# A minibinder against a plant gamma-glutamylcyclotransferase

The starting design was a helical minibinder of 90 residues, sitting against a seed-plant glutathione-specific gamma-glutamylcyclotransferase mainly through its last three helices. All structures here were computed, so every effect on binding is a prediction, not a measurement.

Target: MVFWVFGYGSLVWNPGFDYDEKIVGFIKDYRRVFDLACIDHRGTPESPARTCTLEEKEGAICWGTAYCVRGGPEREKLAMQYLERRECEYDRKTIVTFFKEGDSQHPALTDVIVFTSTPDKVNNKYYLGPAPLEDMARQIATAYGPCGNNRDYLFLLEKAMHDIGHEDNLVIELANEVRKVLGVGNVLTNVATAQLPHPPHVSIPSRQLQPLPEPIVLDG

Starting design: MRELDFDPDNTERPAEEFYDYARREYPDFNFFRDVDDDTRRDFIRNIFDFFAENPGHLDVVRDRYGRDPDLDYVTIDDVFDSVFRGYFRQ

A model of the two together, with the target as the first chain:
């Protein structure tokens, strides 16, 4: 039995578990959206964050990373238990077909697990749905929780997608709009490349409500 | 102080006790292997500081992550699951 999981949000830069293989590629008929609320770790019930999920969309593609865990049923079970605890607000596990860069005709993997969330407010209290870009950006710029800022999540995802060579238009547009809200132009942040496991944001805990730009990392 | 009871109002809160508990109970998190001790302690301190400033948020943790519905307090394990799982969540 081979265990594969597809990452499209923080799994791209922050898997948090030991894996045997990582492959850059895409899945078909899904697109990345920021329609899922976070009320506990990147936001609060009073000021919810926006985090990623997938929306079914015929003809769309979603770039990300697939991770493999081998080593027998016990190790695979532990990886799945970790992922289920980690992705507890993602109420759907779907099997998808995964394609490598350069070959959209022949599947590289056929039994890849992806965690998504039910896309309607009736059956999913964490589903916010679409909103105008500027409204989503104001929300992301200001929400924070005990785990850190919503805006840092978005900027790390933007960096991660850039680093794997397959930027996402919505991520870029939303990140640019968040920078506008914060009063930061398109200053190329020199945020250190995310390394796994990525440390939590341990910077100033007091008053994380203020929108702040990503720091520019200076060499030397 | 109760070892399993998370109380952000304790002024001498033992961030190191919370860190040691989390490392013992969740040794497979790469965070505890690849991040220096000072950064880990600062992260844990920031968790305590957040809940000290936002004590009503403990109800959110209990409602979402509470493992024992008969407890009238939030455990260290509940806080750890809330924040560390959230740190990784997509």
């Amino acid at each position: 039995m081979v265990f594969w999981v597809f990452g499209y949000g923080s799994l791209v830069w922050n898997p948090g578990f030991d894996y045997d293989e990582k492959i850059v590629g895409f899945i078909k008929d899904y697109r990345r959206v920021f329609d899922l609320a976070c009320i506990d770790h990147r936001g609060t019930p009073e000021s919810p964050a926006r985090t990623c999920t997938l929306e079914e969309k015929e003809g769309a593609i979603c770039w990300g990373t697939a991770y493999c865990v081998r080593g027998g049923p016990e190790r695979e079970k532990l990886a799945m238990q970790y992922l289920e605890r980690r992705e507890c607000e993602y109420d759907r596990k779907t099997i998808v077909t995964f394609f490598k860069e350069g070959d959209s005709q022949h599947p590289a993997l056929t039994d890849v697990i992806v965690f998504t969330s039910t896309p309607d407010k009736v059956n999913n209290k964490y589903y916010l749905g679409p909103a105008p870009l500027e409204d989503m950006a104001r929300q992301i710029a200001t929400a924070y929780g005990p785990c850190g800022n919503n805006r840092d999540y978005l900027f790390l995802l933007e960096k991660a997608m850039h680093d794997i060579g397959h930027e996402d238009n919505l991520v870029i547009e939303l990140a640019n709009e968040v920078r506008k809200v914060l009063g930061v132009g398109n200053v190329l942040t020199n945020v250190a490349t995310a390394q796994l496991p990525h440390p939590p944001h341990v910077s100033i805990p007091s008053r994380q409500l203020q929108p702040l730009p990503e720091p520019i990392v200076l060499d030397g | 102080m109760r070892e399993l009871d998370f109380d952000p109002d304790n002024t001498e809160r033992p961030a190191e006790e919370f860190y040691d508990y989390a490392r013992r109970e969740y040794p497979d998190f790469n965070f505890f292997r690849d991040v220096d001790d000072d950064t880990r302690r600062d992260f844990i301190r920031n968790i305590f500081d957040f809940f000290a400033e936002n004590p009503g948020h403990l109800d959110v943790v209990r409602d979402r992550y509470g493992r024992d519905p008969d407890l009238d307090y939030v455990t260290i394990d509940d806080v750890f699951d809330s924040v560390f799982r959230g740190y990784f969540r997509q």

Binder helix 3 laid F50 and F51 against the target loop around P146. Helix 4 gathered H57, V60, R64 and Y65 around target D40, while helix 5 ran past target R85 and R86. Below, residues belong to the binder unless assigned to the target.

## Round 1

All told, the variant with G to K at position 86 was predicted to bind far more weakly. This helix 5 glycine had grazed target H41, R42 and C147, and the variant found no reliable placement. Probably there was too little room for lysine.

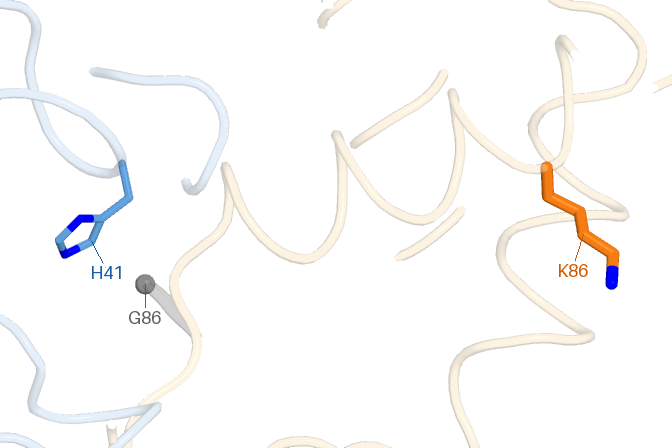
G to K at position 86 near target H41, overlaid on the earlier pose, with the old residue gray, the new orange and the target blue. Each close-up shows one of several predicted models, with close polar atoms joined by dashes; the text follows the consensus of the predictions, so the two can differ.

## Round 2

The form with F to L at position 43, F to Y at 50 and Q to L at 90 had a much looser predicted grip. The phenylalanines had touched target V202 and the P146 loop, respectively, and Q90 had hydrogen-bonded to the backbone of target Y8 and G9. Leucine's side chain cannot do that, but without a trustworthy pose, blame remained unassigned.

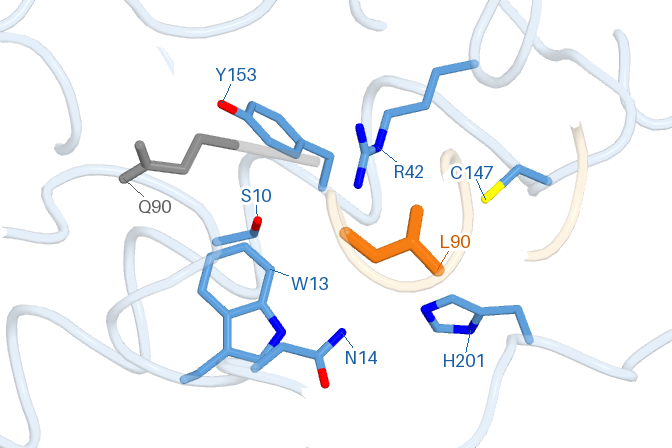
Q to L at position 90, overlaid on the earlier pose near target S10 and Y153.

## Round 3

Set against the working design, the variant with F to H at position 51, N to L at 54 and F to L at 88 was a far weaker predicted binder. F51 had rested on target P146, and F88 on target N14, G16 and R86; N54 hardly made contact. No convincing pose emerged, perhaps because phenylalanine packing was lost.

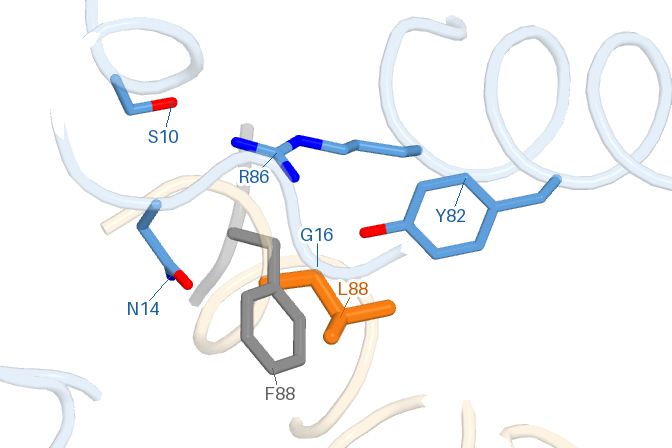
F to L at position 88, with target N14, G16 and R86.

## Round 4

With H to Y at position 57, Y to H at 65 and Q to L at 90, modelled binding was much weaker. H57 and Y65 had both hydrogen-bonded to target D40. Exchanging their rings may have spoiled that geometry, though Q90 changed too and the complex could not be placed reliably.

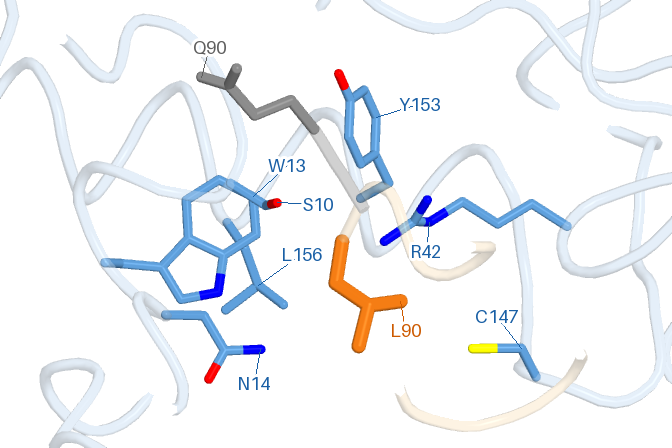
Q to L at position 90, superimposed on the earlier pose beside target S10, R42 and Y153.

## Round 5

The form with F to M at position 31, F to Q at 50 and R to H at 67 was predicted to grip far less tightly. F31 had touched target P200, and F50 target Y144, G145 and P146; R67 had no lasting partner. Losing two rings was a plausible cause, but no dependable pose remained to inspect.

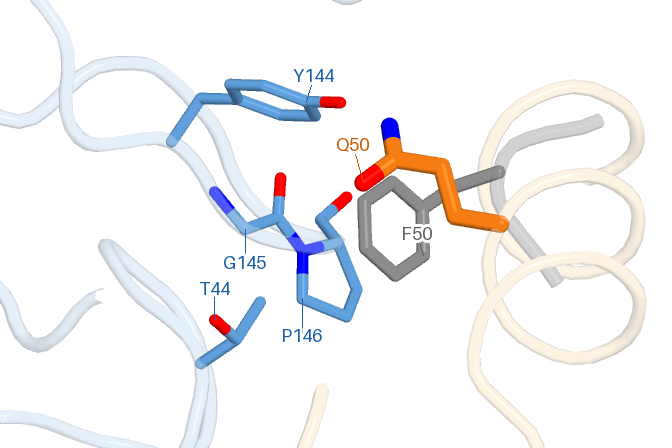
F to Q at position 50, with target Y144, G145 and P146.

## Round 6

The variant with S to F at position 82 was a stronger predicted binder than the working design, and replaced it. Serine, on helix 5, had scarcely reached target D40 and H41. Phenylalanine packed against both and against target P146 and C147, while its backbone hydrogen-bonded to target H41. It probably filled an underused space, although the pose also shifted and F51 and F88 lost contacts.

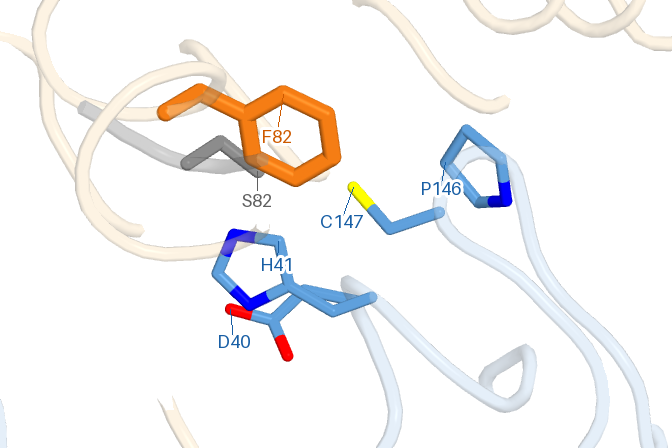
S to F at position 82, with target D40, H41, P146 and C147.

## Round 7

Overall, F to L at position 31, F to W at 50 and R to N at 89 weakened predicted binding. Neutral N89 lost the salt bridge to target E89, and the bulkier W50 traded target Y144 and G145 for D40. Either could have mattered; position 31 had no stable contact before or after.

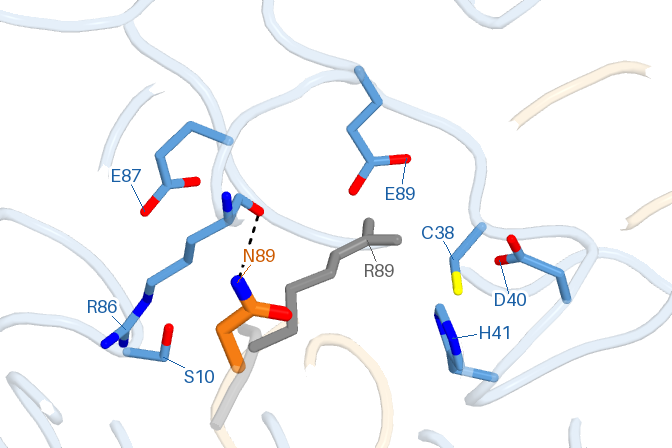
R to N at position 89, with target R86 and E89.

## Round 8

The form with D to N at position 28 was expected to grip about as tightly, and was not kept. This loop aspartate had only brushed target Q210, and asparagine found no regular partner, so the charge seemed unimportant.

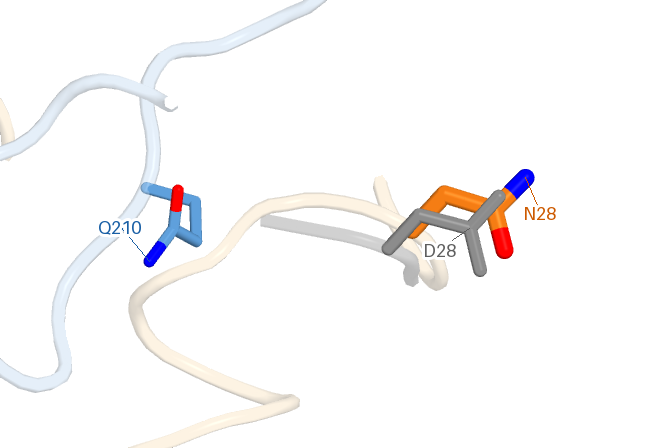
D to N at position 28, with target Q210.

## Round 9

Beside the working design, the variant with R to Q at position 2, E to D at 25 and R to K at 89 was a roughly equivalent predicted binder, and was set aside. Positions 2 and 25 stayed off the interface. K89 retained the salt bridge to target E89 and added one to target D40, suggesting that either positive side chain served.

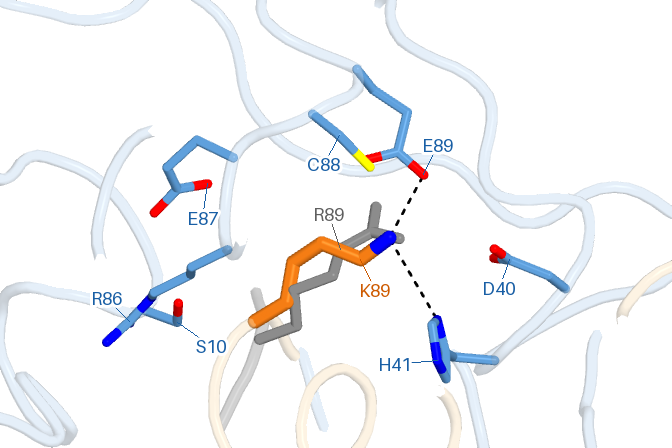
R to K at position 89, with target D40, H41 and E89.

## Round 10

Taken together, R to Y at position 33, R to N at 64 and R to D at 85 lowered computed affinity. R33 had been marginal, but R64 had formed salt bridges with target D40 and E89 and a hydrogen bond with target Y126. Short, neutral asparagine lost them all. D85 also gave up packing around target R86, so the cost may have been shared.

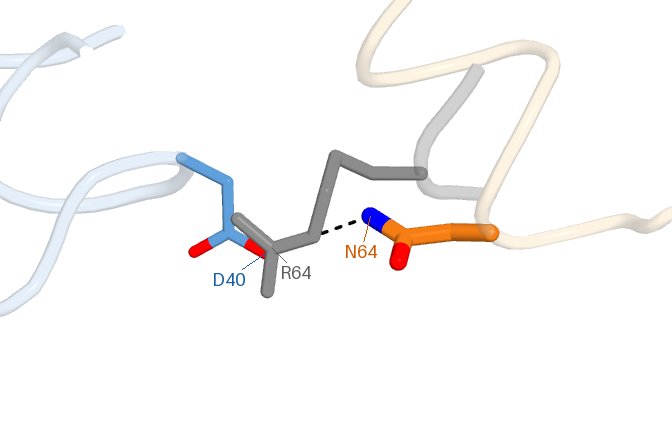
R to N at position 64 near target D40, with the old binder laid onto the new pose.

## Round 11

The form with F to Y at position 50, R to D at 67 and F to E at 84 gripped less tightly in the model. Y50 kept the same partners, while D67 lost target P215. E84 exchanged packing on target Y82 and L212 for a salt bridge with target R85, possibly a poor return for hydrophobic contact.

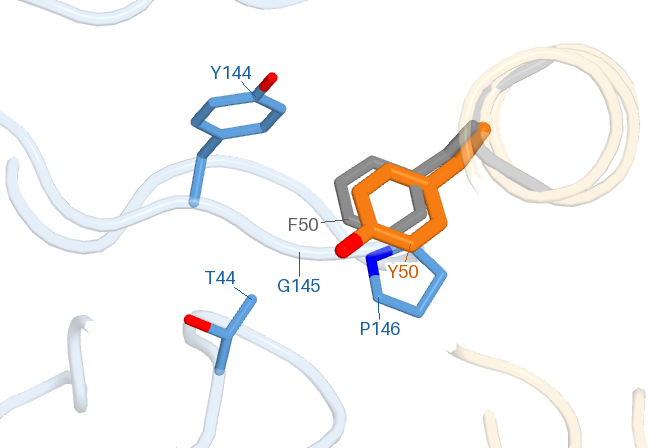
F to Y at position 50, with target Y144, G145 and P146.

## Round 12

Against the working design, the variant with N to W at position 46, R to I at 67 and D to V at 77 was a weaker predicted binder. W46, on helix 3, spread over target P146 and P197 through P200, but the pose moved and neighbouring F43 and I47 lost contacts. Tryptophan may have displaced better packing. I67 also lost target P215, while position 77 remained unengaged.

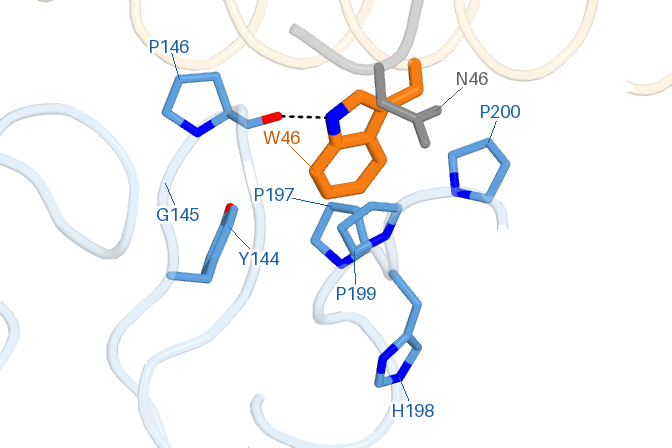
N to W at position 46, with target P146 and P197 through P200.

## Round 13

On balance, N to D at position 30 left predicted binding about the same, and was not adopted. This helix 2 residue swapped glancing contacts with target G16, Q208 and Q210 for equally faint ones with target I204 and P205.

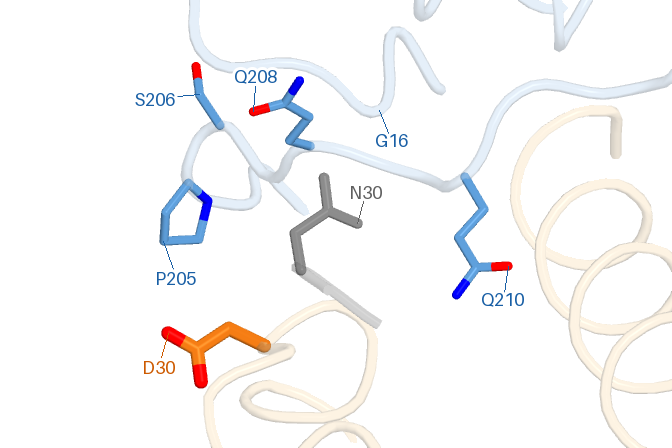
N to D at position 30, with target G16, P205 and Q210.

## Round 14

The form with D to R at position 34, F to Y at 50 and F to M at 82 had a tighter predicted grip and became the working design. R34, on helix 2, gained a salt bridge with target D18, which aspartate would tend to repel. Y50 held the same loop, and M82 retained packing on target D40, H41 and P146. The charge reversal was the likeliest contributor, though never tested alone.

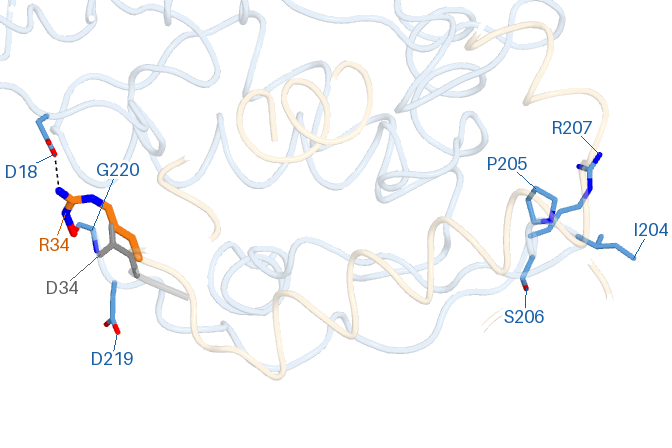
D to R at position 34, with target D18, P205 and R207.

## Round 15

Compared with the working design, the variant with A to F at position 15, F to D at 29 and N to P at 30 was a stronger predicted binder, and was carried forward. Position 15 stayed out of contact, while D29 gave an idle loop position a salt bridge to target R85. P30 traded a hydrogen bond to target G16 for packing on target Y82, and R34 took up that glycine. Both charge pairing and repositioning may have helped.

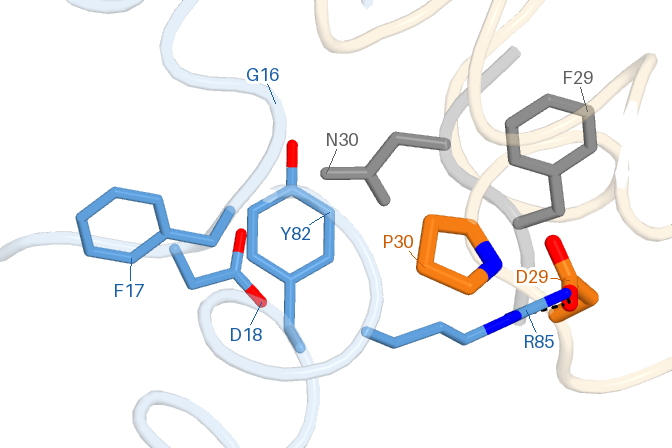
N to P at position 30 and F to D at 29, with target G16, Y82 and R85.

## Round 16

All told, the variant with D to F at position 29, R to D at 34 and Y to F at 50 was predicted to bind more weakly. Positions 29 and 34 lost their salt bridges to target R85 and D18, whereas F50 kept tyrosine's partners. That pointed to the charged pair without separating them.

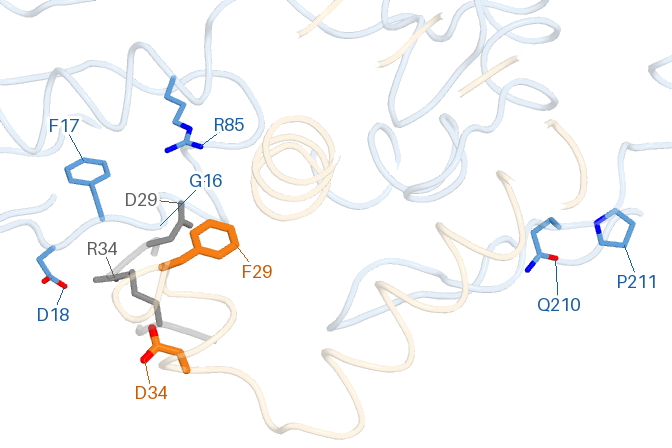
R to D at position 34 and D to F at 29, with target D18 and R85.

## The resulting design

The best design came from round 15 and was predicted to bind far better than the start. It carried F15, D29, P30, R34, Y50 and M82.

Final design: MRELDFDPDNTERPFEEFYDYARREYPDDPFFRRVDDDTRRDFIRNIFDYFAENPGHLDVVRDRYGRDPDLDYVTIDDVFDMVFRGYFRQ

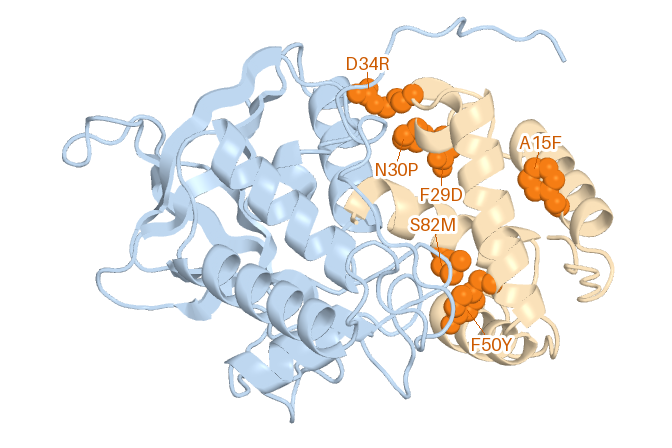
The final complex, with the target pale blue, the binder pale orange and changed side chains as orange spheres.

The predictions favored a sizeable hydrophobic side chain at binder position 82, against target H41 and P146; phenylalanine there was the only gain from a lone change. Grouped changes supported an acid at 29 facing target R85, arginine at 34 facing target D18, and arginine at 64 plus arginine or lysine at 89 facing target E89. The favored designs also kept phenylalanine or tyrosine at 50 on the target's P146 loop, H57 and Y65 around target D40, and F84, F88 and Q90 near the binder's end.

The models argued against lysine in place of G86 and, less directly, against tryptophan at 46 or 50, removing those salt bridges, or replacing the interface's aromatic rings with smaller or polar side chains.